The target is an aminoacyl-tRNA deacylase from Pseudogemmobacter.

Target sequence: MAATRGTDQLTRAGIPFTLHPYDYDPGAEKIGIAAAAALSLDPHLALKSLMVEVDGKPACCVIPSDASLSMKKVAAAFGGKQAAMMLPAKAEKLTGYHTGGISPFGQRRAVPTGFEASVCGAEKVWINAGQRGLLLGIAPGDALAVTGGKAVALIA

Starting minibinder sequence: DEPTIKMYIKRIDGAFVVVIYFYENFLQNGGSRKSLLTLIRAIRRAIKVLEEFFKYLEERRKQ

In silico complex, binder last:
Amino acid sequence: MAATRGTDQLTRAGIPFTLHPYDYDPGAEKIGIAAAAALSLDPHLALKSLMVEVDGKPACCVIPSDASLSMKKVAAAFGGKQAAMMLPAKAEKLTGYHTGGISPFGQRRAVPTGFEASVCGAEKVWINAGQRGLLLGIAPGDALAVTGGKAVALIA
Amino acid sequence: DEPTIKMYIKRIDGAFVVVIYFYENFLQNGGSRKSLLTLIRAIRRAIKVLEEFFKYLEERRKQ
């Protein structure tokens, strides 16, 4: 059984989840879509975790792998005026994860977290567990509970 | 125990945030069949979380 800080957080909290290992392709242009394909998942329900800064403050956005962030919606969702993508090196340092394996769960320091509202009606979504080549399946409401996050409009 | 109960309450809250979102979506879409099905699924998930909490409380009471 694979253990990450993310899976440890869920296990300690008593949150049900499933684990889905896959062959990670470091050469893939769109890592989340490649992961969905490897697991035969709908890429709209295989979510990517993107670190952003809103008025210089870090936040985490969890959105479909086949979607892009709207920076205006991101800024509004976190109560700010301007949002931008966090640089990969900063995201790795802040979260304690590696690019391609960033999870909203078990991050080194908790940050405000938003989940794209339009997919929160699914029974299950797949989110990186905190390790390249590993997704976890979880109910959206449980993901909100664990992260203290919110269901918000985030995508273009 | 108290941390477990607090997490169940948060899970129930998360499930109902989703229900409320899709109820509003259902109204905005004029009650379309697709939006109704999505709302039903959200409600069923919320019921499942409530049932898990009830089961936990019943098992705890037996101890």

All structures and binding outcomes described here are computed predictions rather than measurements.

Round 1 tests K10Y/F22L in the binder's first helix, where Lys10 rests against target Ala145 and Phe22 covers target Ser118, Cys120 and Gly121. After these mutations, the binder is predicted to bind more loosely, and the starting design remains the parent sequence. The variant cannot be placed reliably on the target. Losing the aromatic ring may matter, but the two effects cannot be separated.

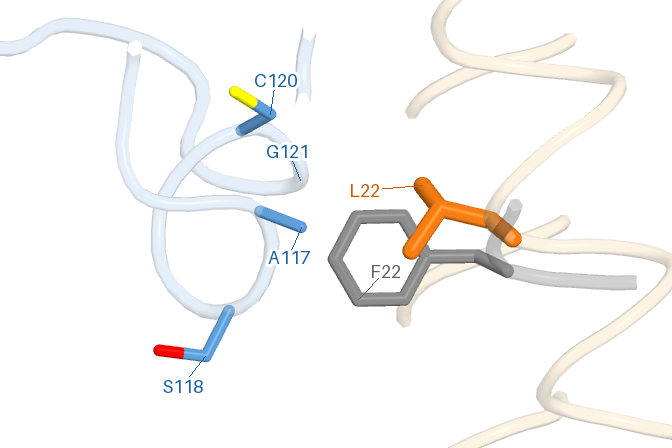
F22L, with the old side chain gray, the new one orange and target Ala117, Ser118, Cys120 and Gly121 blue. In every panel, a dashed line is a polar contact in that particular model; the text counts only contacts that most of the models share.

Round 2, N29S/K34E, changes a residue in each helix, neither in steady contact with the target. In terms of predicted binding, this is a step backward from the parent sequence. No dependable bound structure emerges, and the contacts offer no explanation.

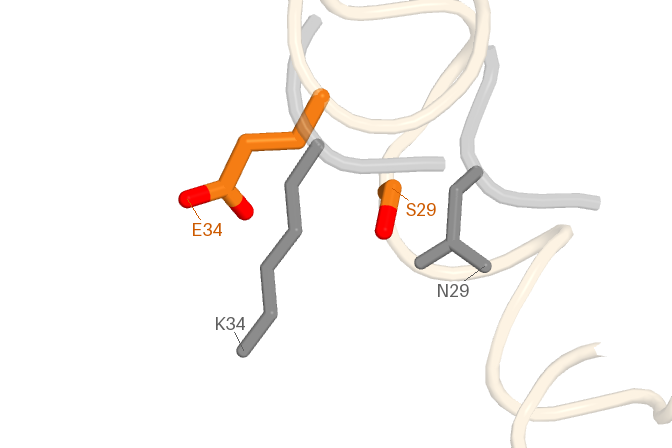
N29S/K34E overlaid on the earlier pose, with no target residue near enough to draw.

Round 3 introduces V18L/R41N. Binder Val18, in the first helix, lies against target Cys120, while Arg41, in the second, grazes target Gly121. Predicted affinity improves greatly, and the variant becomes the parent sequence. Leu18 reaches target Pro140 and Leu144 as well as Cys120, whereas Asn41 has no steady partner and binder Lys10 leaves target Ala145. The longer leucine plausibly fills this hydrophobic patch better, although removing the arginine may also help.

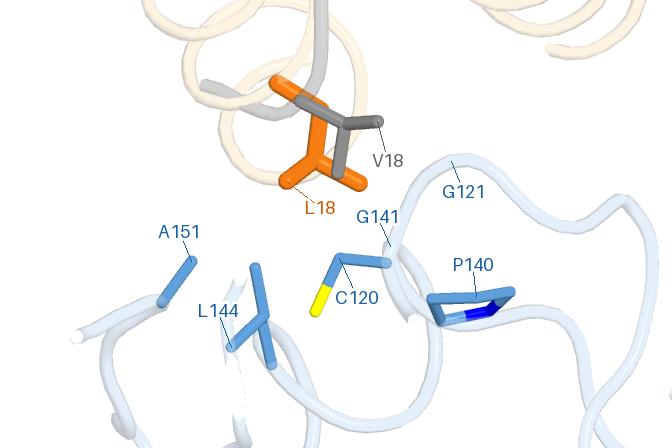
V18L near target Cys120, Pro140 and Leu144.

Round 4 tests R11K/Y21F in the first helix. Arg11 lies along target Ile15 and Pro16 and forms a salt bridge with Asp142, while binder Tyr21 meets target Ala117. In the presence of these mutations, modelled binding appears sharply diminished. The variant has no reliable placement, suggesting that arginine's broad guanidinium group, tyrosine's hydroxyl or both are important.

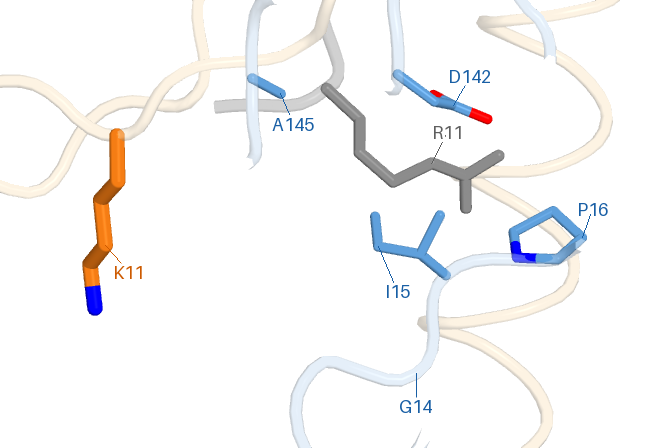
R11K overlaid on the earlier pose, near target Ile15, Pro16 and Asp142.

Round 5 makes G14E/R45Y. Binder Gly14 only brushes target Gly141 and Leu144, and Arg45, in the second helix, now rests on target Glu123. Under these mutations, the interface is expected to become stronger, and both are kept. Glu14 packs against target Gly141, Leu144 and Ala145. Tyr45 covers target Ala139, Gly141 and Asp142, hydrogen bonding to the aspartate's side chain and backbone. Either new side chain could account for the gain. Elsewhere, binder Met7 and Lys10 gain target Ala145 and binder Thr38 gains target Gly121, while Arg11 loses target Pro16 and Leu18 loses target Cys120 and Pro140.

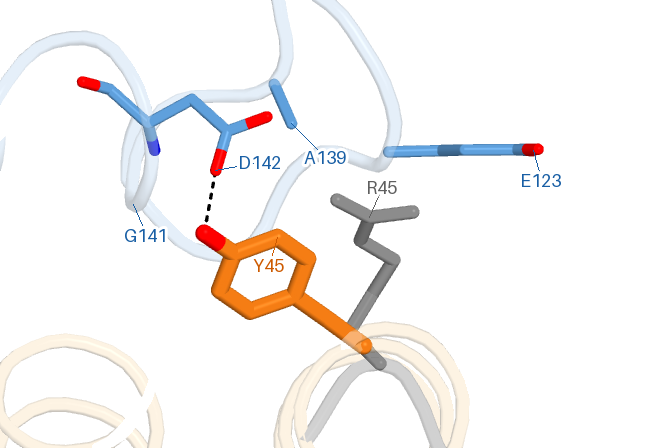
R45Y with target Glu123, Ala139, Gly141 and Asp142.

Round 6 tests K10I/N41Y. Lys10 touches target Ala145, and Asn41 by now hydrogen bonds to the target's Gly121 backbone and contacts its Glu123. After this change, the binder is predicted to bind far more loosely. No trustworthy pose results. A bulky ring may be unable to replace asparagine's hydrogen bond, though the isoleucine could also be responsible.

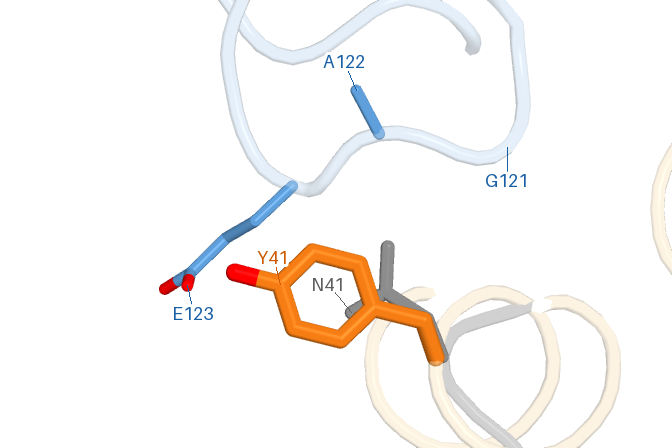
N41Y overlaid on the earlier pose, near target Gly121, Ala122 and Glu123.

Round 7, T4R/E52Q, alters a position in each helix with no steady target partner. In terms of computed binding, it is a large step backward. Neither new residue engages the target, and binder Lys10 loses target Ala145, which hardly explains so large a drop.

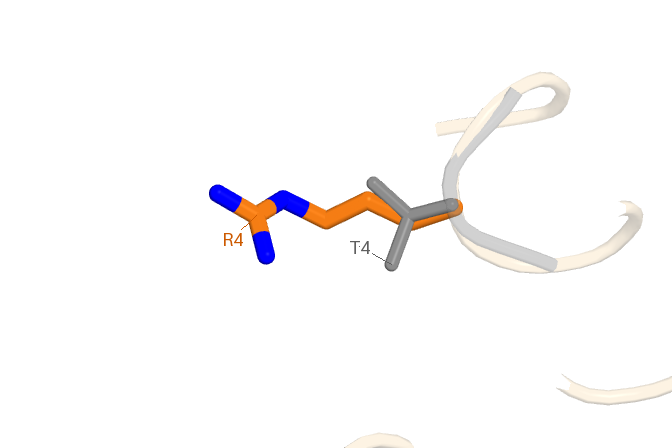
T4R with the old binder overlaid on the new pose and no target residue near enough to draw.

Round 8 tests T4R/E14V. Thr4 has no steady contact, while Glu14 sits on target Gly141, Leu144 and Ala145. Predicted affinity improves, giving a new parent sequence. Val14 keeps the same partners, and Arg4 now reaches target Ala13 and Gly14. Binder Lys10 and Tyr45 gain hydrogen bonds to the backbones of target Ala145 and Gly141, respectively. Compact, nonpolar valine probably suits this patch better than a carboxylate does, but neither mutation is tested alone.

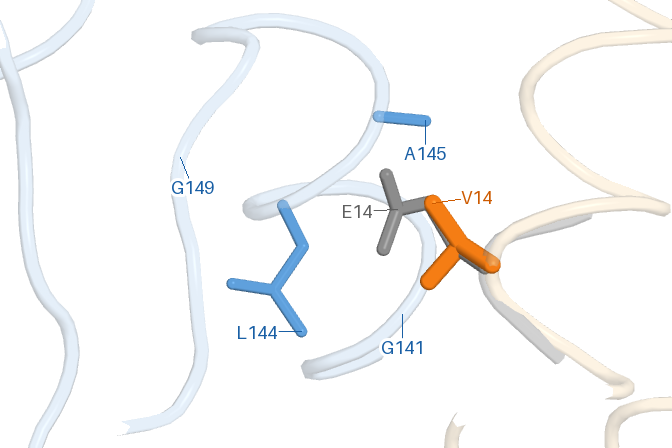
E14V against target Gly141, Leu144 and Ala145.

Round 9 makes R4S/M7F early in the first helix. Arg4 touches target Ala13 and Gly14, and Met7 lies among target Ala13, Ile15, Ala145 and Val146. With these mutations present, predicted binding is diminished. Phe7 retains methionine's partners, but Ser4 makes no steady contact and binder Arg11 loses target Ala145. The cost may come from the lost charge or from a rigid ring fitting less well than flexible methionine.

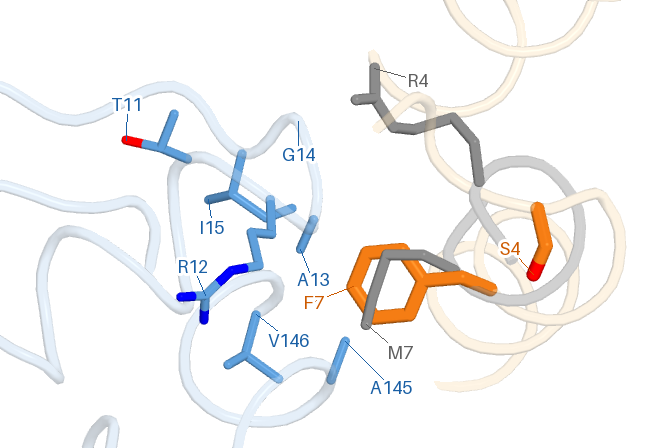
R4S/M7F near target Ala13, Gly14, Ile15, Ala145 and Val146.

Round 10, R4H/V14H, replaces the arginine on target Ala13 and Gly14 and the valine on target Gly141, Leu144 and Ala145. Under this pair, the interface is expected to weaken. His4 only skims the target, and His14 loses target Gly141. Both hydrogen bonds gained in round 8 disappear, along with the packing of binder Lys10, suggesting that a ring at binder position 14 hinders close approach.

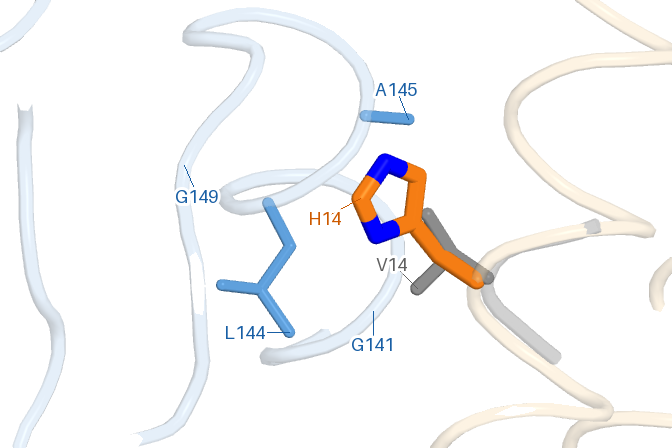
V14H beside target Gly141, Leu144 and Ala145.

Round 11 tests L18A/Y45F. Leu18 contacts target Leu144, and Tyr45 hydrogen bonds to target Gly141 and Asp142. After these mutations, the binder is predicted to bind much more loosely and has no well-defined bound position. The pair trims a hydrophobic side chain and removes a hydroxyl, and either loss could be decisive.

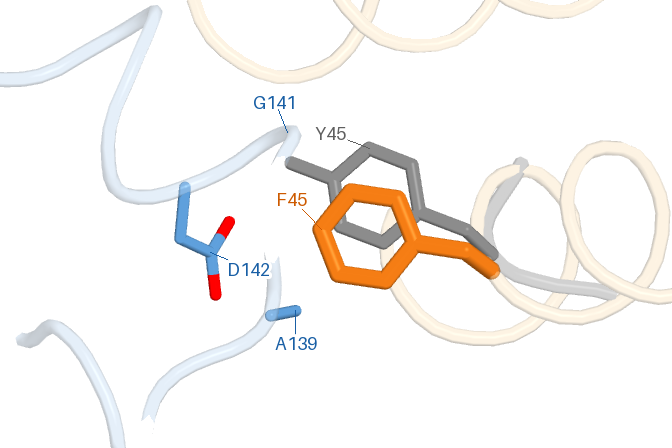
Y45F overlaid on the earlier pose, near target Ala139, Gly141 and Asp142.

Round 12 introduces R4K/E52N. Arg4 rests on target Ala13 and Gly14, while Glu52 grazes target Pro16. For predicted binding, this is neither a gain nor a loss, and the parent sequence stays. Neither new residue holds a contact, and binder Lys10 lets go of target Ala145, so these interactions seem dispensable here.

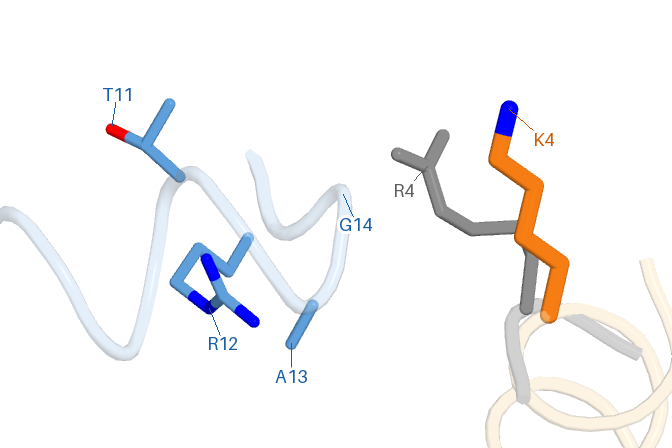
R4K near target Arg12, Ala13 and Gly14.

Round 13, R4N/E52Y, changes the same two residues, which border target Ala13, Gly14 and Pro16. Computed affinity falls below that of the parent sequence. Neither replacement makes steady contact, although binder Pro3 settles against target Ala13 and Gly14. Since lysine is tolerated, positive charge at position 4 may matter more than packing, but Tyr52 could also be the cause.

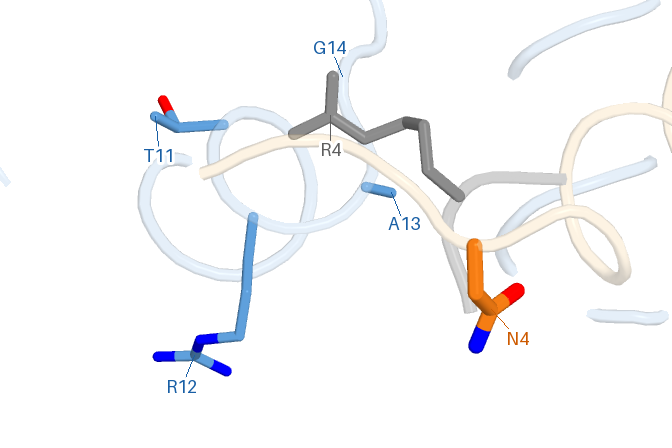
R4N near target Arg12, Ala13 and Gly14.

Round 14 tests V14L/N41K. Val14 sits on target Gly141, Leu144 and Ala145, and Asn41 bonds to the backbone of target Gly121. In the presence of this pair, modelled binding appears greatly diminished. Lys41 trades that hydrogen bond for contact with target Glu123. Leu14 loses target Gly141, and binder Tyr45 loses its hydrogen bond to that residue. The resemblance to His14 suggests a poor fit of shape, perhaps compounded by losing the asparagine.

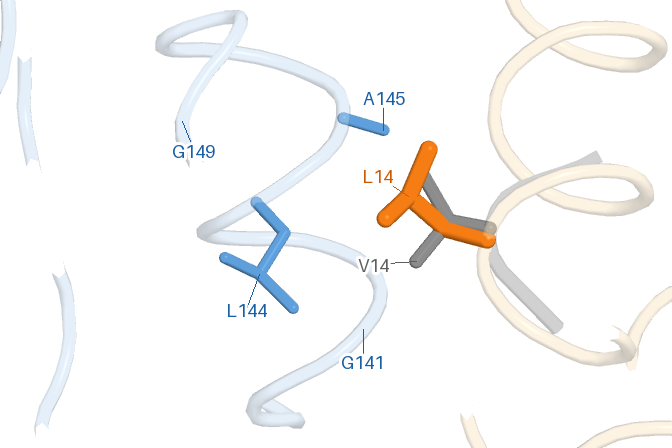
V14L beside target Gly141, Leu144 and Ala145.

Round 15 makes R4K/T38P. Arg4 meets target Ala13 and Gly14, and Thr38, in the second helix, touches target Gly121. Under these mutations, the interface is expected to be about as strong as before, and the parent sequence is retained. Lys4 again lacks a steady partner. Pro38 preserves threonine's contact and seems tolerated, despite proline's tendency to disrupt helices.

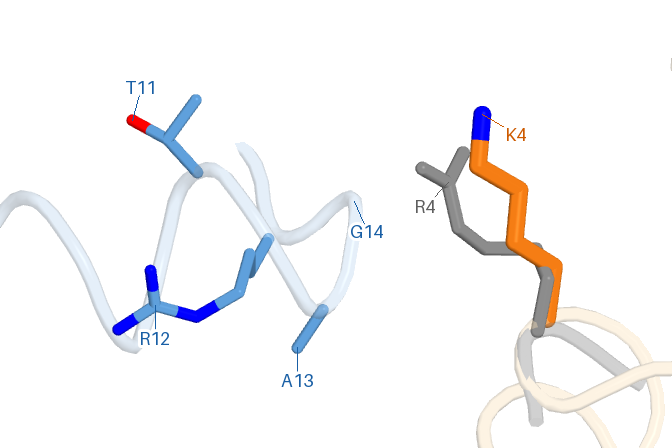
R4K with target Thr11, Arg12, Ala13 and Gly14.

Round 16 tests L18I/F22L. Leu18 leans on target Leu144, and Phe22 on target Cys120 and Gly121. After these mutations, the binder is predicted to bind more loosely. Both replacements merely brush the target, and the hydrogen bonds gained in round 8 are lost. Shape and reach appear to matter here beyond hydrophobicity alone.

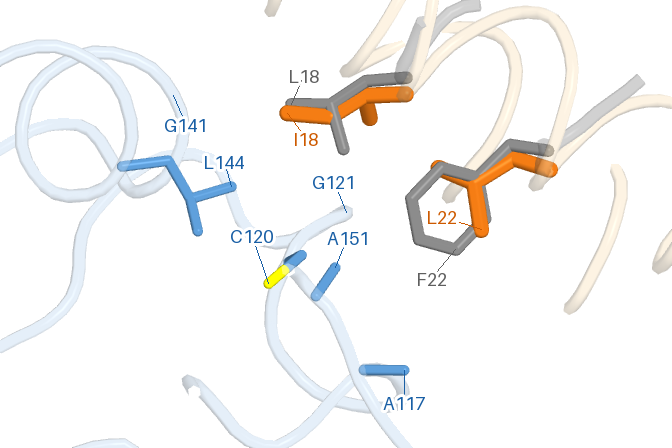
L18I/F22L near target Cys120, Gly121, Gly141 and Leu144.

The best design comes from round 8. It carries T4R/G14V/V18L/R41N/R45Y relative to the starting binder and is predicted to bind far better.

Final sequence: DEPRIKMYIKRIDVAFVLVIYFYENFLQNGGSRKSLLTLINAIRYAIKVLEEFFKYLEERRKQ

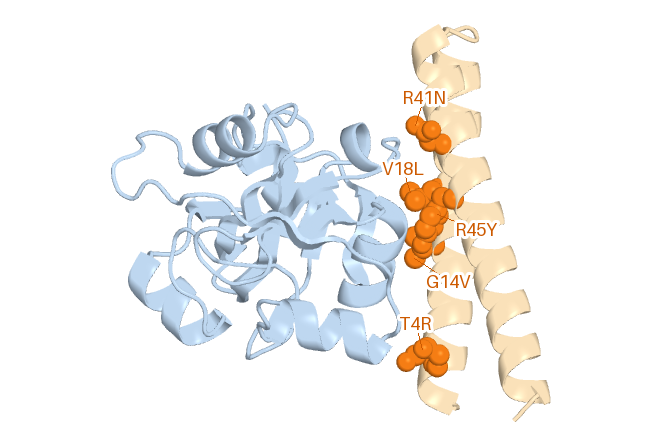
The final complex, with the target pale blue, the binder pale orange and side chains that differ from the start as orange spheres.

The predictions favor a binder whose first helix lays well-fitted nonpolar side chains on the target: Met7 between target Ile15 and Val146, compact Val14 against target Gly141, Leu144 and Ala145, Leu18 on target Leu144, Tyr21 on target Ala117, and Phe22 over target Cys120 and Gly121. They also favor polar anchors, with Arg11 and Tyr45 engaging target Asp142, Asn41 bonding to the backbone of target Gly121, and perhaps a positive residue at binder position 4.

Because the mutations come in pairs, individual preferences remain inferences. With that caution, the predictions disfavor histidine or leucine at binder position 14, alanine or isoleucine at 18, leucine at 22, and large residues at 41. Even conservative swaps that remove the guanidinium of Arg11 or the hydroxyl of Tyr21 or Tyr45 accompany large predicted losses.